The target was methyltransferase type 12 from Streptomyces.

Target sequence: MHTSSGTSLPAVPAALAPVLPSRYERPHSPAHPLRPPHRPELSGHLDLPAPGAGIRLRSDTLPGLETVSPGDEDSVWLHDALLGPHSADIVRYLGLARSTGGPVLDLGSGAGRLAVPFARHGYAVEAVDRDGPALERLENWARRIGPQVAELIVTHRTDLTELRLDGDYRLALLAGAMVSAVPPHARPRLLREIASHLGAGGALALDYTSHLLPGLIAEPQRTWAFQVPRFDGIDEWVVARQDFDLRTMSERITYYATRTGKLSTERIVLSTDKWIVDGEHLAAELHAAGLHIEGRRRHRIDERTESVLLVCRTDD

Starting minibinder sequence: MMSKKKLKKIIELLVLMVDDDEPSNFPIRDEDGNILMIQVERKKDKNKVSVKVTDDDDGEIKIEL

In silico complex, binder last:
């Protein structure tokens, strides 16, 4: 597995990540906001094509354009690069396991950014994701570390909206803002299924991004340019457009990236959708599922955005 | 000061986002929150793109792809 060789990698902008990078932990609040000194005469807005399973811009005009979906094998490296720099939450979630013990349920595990480290620390983990290729990469990673880690992980391929659990867990995780990937109408069932399978002293830990509505109204679209690490040691440029749709209370992030090969450069489009989470509504859903919030941690990302971590326990 | 190599890669990606023949202005944020103003115009009749870049200190740069 590709690991850092002691070099810090560029961070994904905190507004595009489910967990705050540490360098945005203390945002600057200048007395006078910096404004670009030179503005062109035009004030047009960037429009994206209508959303779908993938986005394809006028591919007939730009060779090498490829629209991919999050589960597509060709998009896995980009998806992992965009989600991988969230290691700060791993330490926090591992700390919770010291008090709860295992087994651990990792919901929306992806390629195992939590599941594998948890297994390396001796916790039995069930890793749940709908993305078969991601679970396969998780299993390969665990096997490369060794049989002691691989034997602690069981994968379960299913959609969270259809989750059915058989065992009991001491810690369940909806990390990486995974609760935002679940349609609001399906969250109550998911939370009840989780709660009914937490053992004595068990906990649900989750995080989400909270937004100030006036800030979203004022600037519903933002565009970012940043680099992400690749497993082969090459940093790749990404342009991302963040679009909030306040009619549906949802966020779409569309990533445009290149993939540099030996003989060619490909252009990739990847879209993800998230529901905007209302913290008070989520708290009510947790309570209705028989859970209470035991701990809450907030971290400001920017002027309109904060990350919220909740630790919940069953009502006993 | 952003290099022309970095600008070209960012611009190639921005072209994927533009779908009309009117110039579009993009306030592009980097990972630190700094803003670079990029104007992109897709030429319908030639499948060409012209780009104009403005930042705080460097003024206007024109690039044709």

Every structure and binding outcome described here came from computation, not from measurement.

The first round made the substitution L13->F in the binder's first helix. The starting design, which served as the template, could not be placed reliably on the target, so L13 had no known partners. With L13->F, the binder was predicted to hold the target less firmly. The variant also lacked a dependable pose, leaving no contacts to explain the decline.

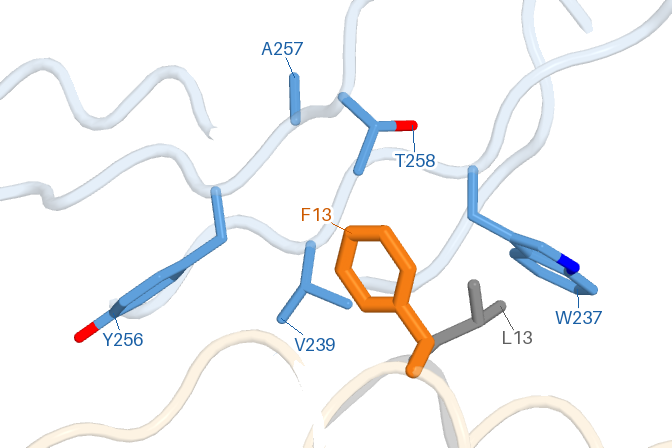
L13->F, with the old binder laid onto the new pose, the old side chain in gray, the new one in orange and target W237, V239, Y256, A257 and T258 in blue. Throughout, dashed lines are the polar contacts of just the one model drawn; the text goes by what most predictions agree on, which may be fewer bonds.

The second round tried V49->I in the binder's third strand, where the valine likewise had no assignable contacts. Introducing it gave an improvement in predicted binding, and the variant became the template. I49 made no consistent contact with the target, so any benefit of its extra carbon may have been indirect, perhaps through the binder's own packing.

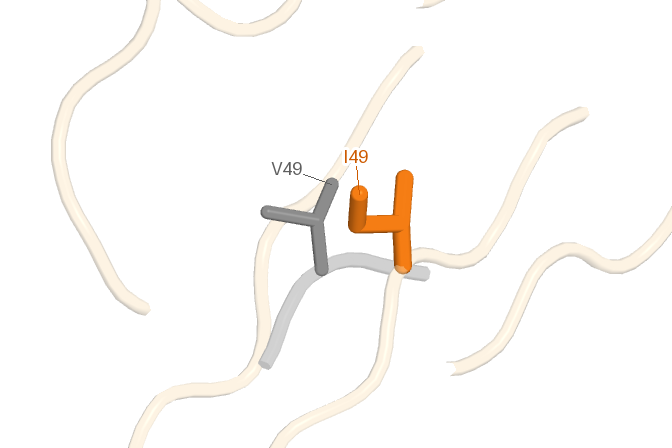
V49->I, with no target residue near enough to be drawn.

Next came V51->A in the same strand, at a residue with no lasting target contact. The predicted outcome was a large gain of affinity, and this substitution joined I49 in the template. A51 made no lasting contact either, but binder E12 gained a backbone hydrogen bond to target R267. The smaller side chain may have let the first helix settle differently against the target.

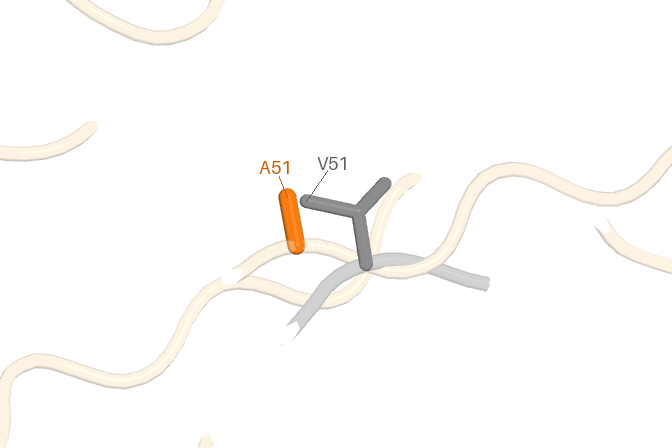
V51->A, with no target residue within drawing range.

The fourth round returned to that helix with L13->N. In the current template, the leucine lay against target W237, V238, V239, Y256, A257, T258 and R267. The variant was predicted to associate far less readily than the template. N13 hydrogen-bonded to T258 and to the backbone of W237 and Y256, and still rested on V239, Y256 and A257. Burying an amide means stripping away its water, and these bonds probably could not make up for both that cost and the loss of leucine's broad nonpolar fit.

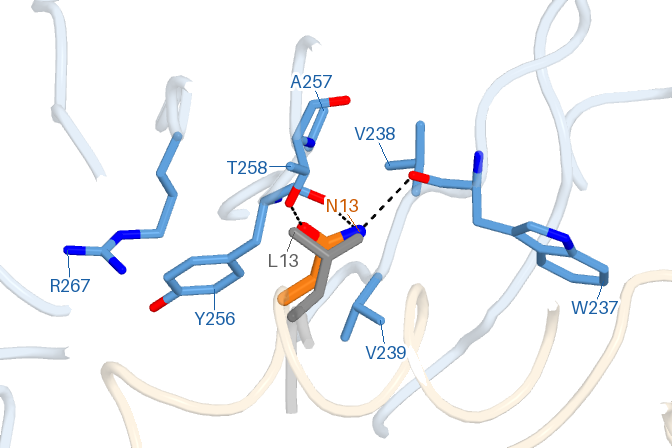
L13->N among target W237, V238, V239, Y256, A257, T258 and R267.

In the fifth round, I49->Q replaced a binder isoleucine that by now leaned on L62 in a target loop. Predicted binding after the substitution was sharply reduced. Q49 only grazed L62. Taken with the earlier valine, this suggested that the position suited a sizeable hydrophobic side chain, whether to cover L62 or to support the binder's fold.

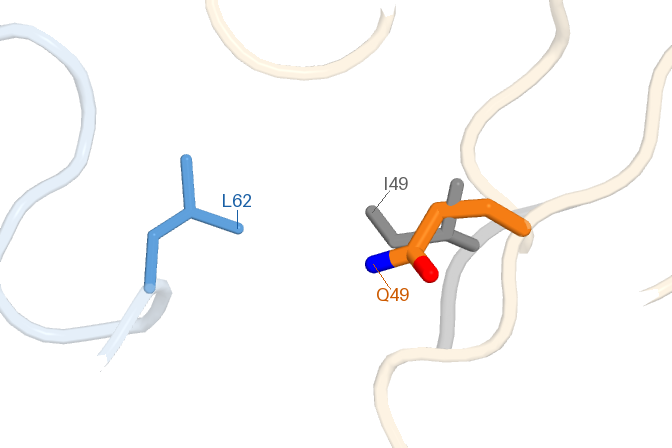
I49->Q beside target L62.

The substitution I28->K fell in the binder's first strand, where the isoleucine sat against target T223 and A225. With lysine there, the modelled binder held the target much less firmly. It no longer had a reliable pose. A flexible, charged side chain was probably a poor replacement for a branched hydrocarbon that both favors strands and covers small neighbors.

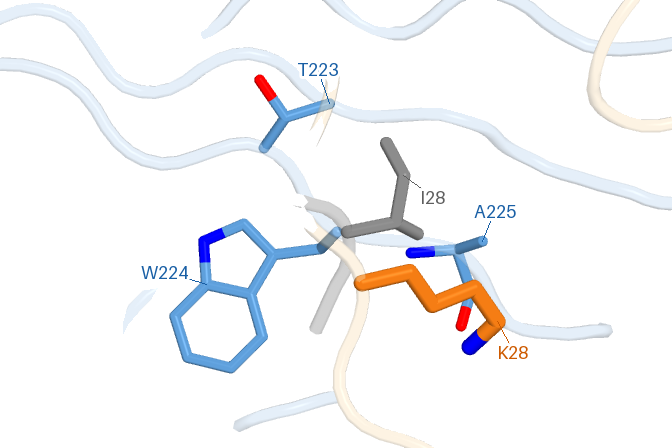
I28->K, with the variant laid onto the template's pose near target T223, W224 and A225.

The seventh round tested L16->D in the first helix, where the leucine contacted target Y256 and R267. The change brought a decline in predicted binding. D16 stayed against Y256 and formed a salt bridge with R267, but binder D19 lost its salt bridge with target R58. One ion pair had thus been traded for another, probably at the expense of nonpolar contact and helix stability, since aspartate is a poor helix former.

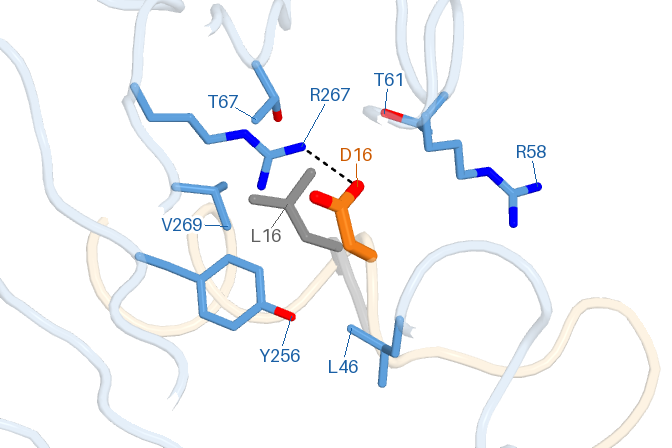
L16->D with target Y256, R267, R58 and neighboring residues.

In the same helix, I10->F replaced a residue nestled against target A225 and W237. The predicted result was a large loss of affinity. No trustworthy pose remained, so the cause could only be inferred: the rigid ring may have been too bulky for the space that isoleucine had filled.

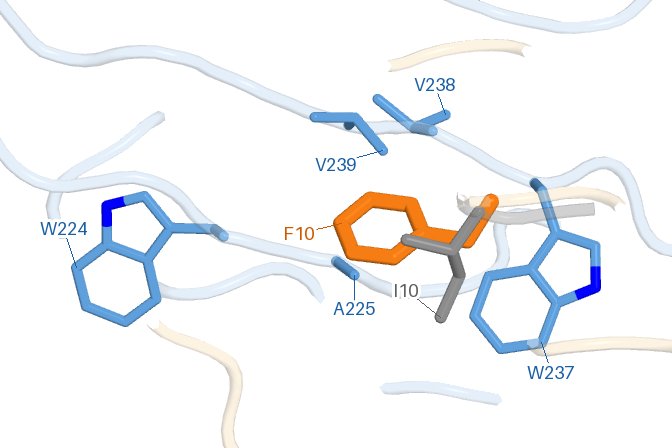
I10->F, with the variant laid onto the template's pose near target W224, A225, W237, V238 and V239.

The ninth round reversed a charge with E12->K. This helix glutamate had touched target L65 and made the backbone hydrogen bond to target R267. The variant was expected to associate far less readily than the template. K12 merely brushed target L62 and R267, the hydrogen bond was gone, and binder I49 lost its hold on L62. A positive charge near the arginine may have displaced this side of the binder.

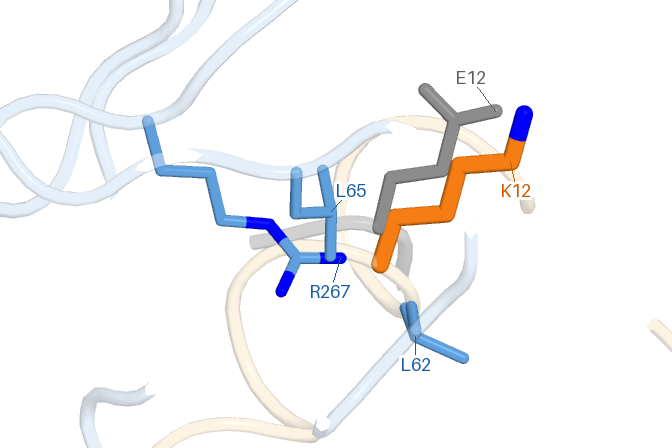
E12->K near target L62, L65 and R267.

The tenth round made the substitution D19->E in the loop after the first helix, where the aspartate formed a salt bridge with target R58. Predicted binding improved, and E19 was carried into the template alongside I49 and A51. The glutamate paired with both R56 and R58. Its additional methylene presumably gave the same negative charge enough reach to engage two arginines.

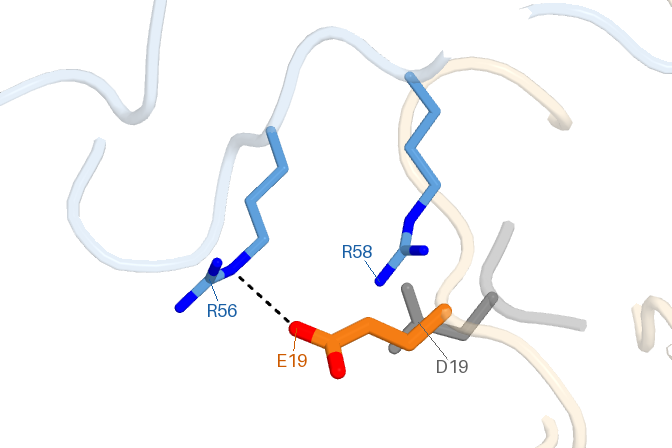
D19->E with target R56 and R58.

Then came P27->G in the binder's first strand, at a proline that only skimmed target T223. With P27->G, the binder was predicted to hold the target far less firmly. Glycine touched T223 just as lightly, but the pose shifted. Binder E31 gained a hydrogen bond to the backbone of target Q227, while binder E12 lost its contacts with target L62 and L65. Proline restricts the backbone and glycine frees it, so the proline had probably helped keep the binder in shape.

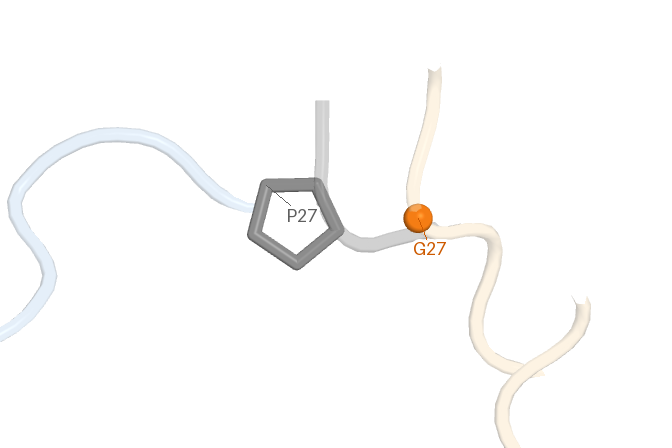
P27->G, with no target residue close enough to appear.

The twelfth round tried L13->M, at the leucine that spanned target W237 to V239, Y256 to T258, and R267. Introducing methionine produced a steep decline in predicted binding. M13 kept most of those partners but lost W237 and V238. Hydrophobicity alone was apparently not enough. Neither methionine nor asparagine matched leucine, and phenylalanine had also fallen short, though in a design without a reliable pose. The site seemed to favor leucine's particular branched shape.

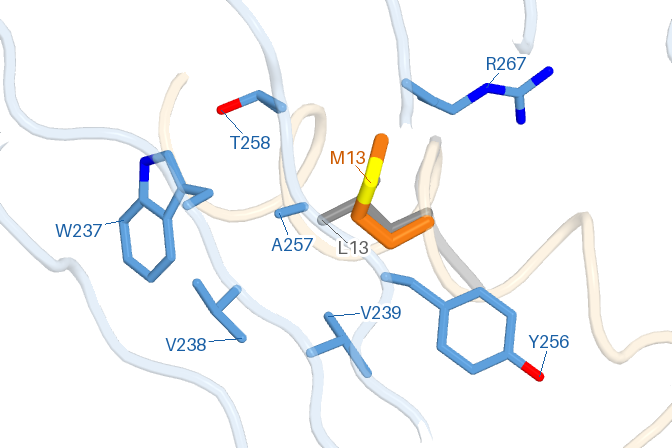
L13->M among target W237, V238, V239, Y256, A257, T258 and R267.

Further along the helix, V15->W replaced a valine in only glancing contact with target L62 and R267. The computed outcome was a large loss of affinity. W15 did settle against L62, but binder E12 lost both its contact with L62 and its backbone hydrogen bond to R267, and binder L13 lost its contact with R267. The large indole seemed to have won its place by crowding out more useful interactions.

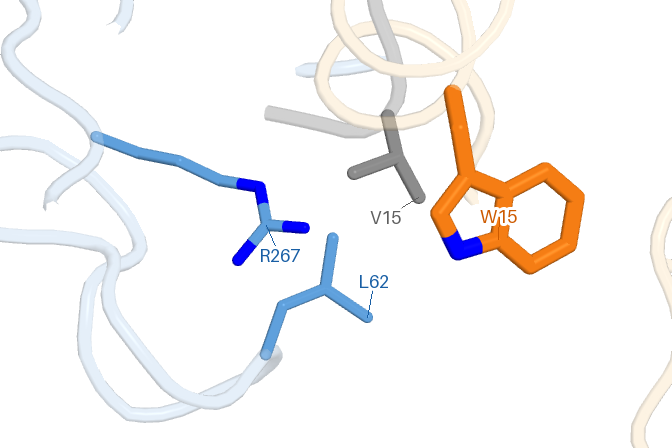
V15->W beside target L62 and R267.

The fourteenth round tested F26->I in the first strand, where the phenylalanine lay just within reach of target T223. The variant was predicted to associate much less readily than the template. I26 and binder M17 now both rested on T223, and binder I28 gained target W224. However, binder E12 lost its backbone hydrogen bond to R267, and L13 again came away from that arginine. The phenylalanine may have supported an arrangement of helix and strand that let both engage the target at once.

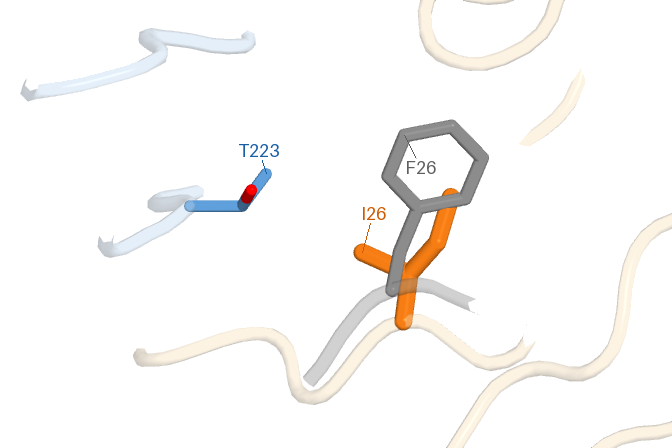
F26->I beside target T223.

The best design overall carried V49->I, V51->A and D19->E. It had a confidently modelled interface and was predicted to bind far better than the starting design.

Final sequence: MMSKKKLKKIIELLVLMVEDDEPSNFPIRDEDGNILMIQVERKKDKNKISAKVTDDDDGEIKIEL

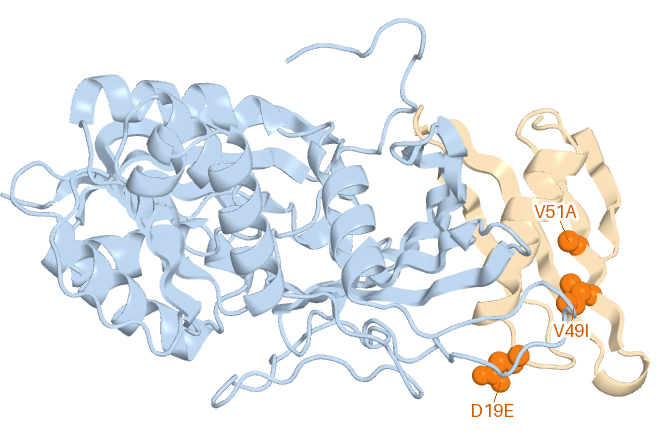
The whole final complex, with the target in pale blue, the binder in pale orange and the side chains that differ from the start as orange spheres.

Against this target, the predictions favored a binder helix laying closely fitted aliphatic side chains on the target's strands: isoleucine at 10 against A225 and W237, leucine at 13 between the W237 and Y256 strands, and leucine at 16 against Y256 and R267. Binder L14 and M17 extended this surface, though neither was varied. Beside the helix, binder I28 covered target T223 and A225. Binder R29, also untested, made backbone hydrogen bonds with those two residues and a salt bridge with target E219.

Around that center, the models preferred glutamate at binder position 19 to reach target R56 and R58, glutamate over lysine at 12 near target R267, and isoleucine at 49 against target L62. They also favored A51, P27 and F26, which had little or no target contact and probably shaped the binder itself.

The predictions argued against polar or charged residues at binder positions 13, 16, 28 and 49, large rings at 10 and 15, methionine at 13 and glycine at 27. They also gave no reason to pursue a new contact at the expense of the helix's existing hold on target R267.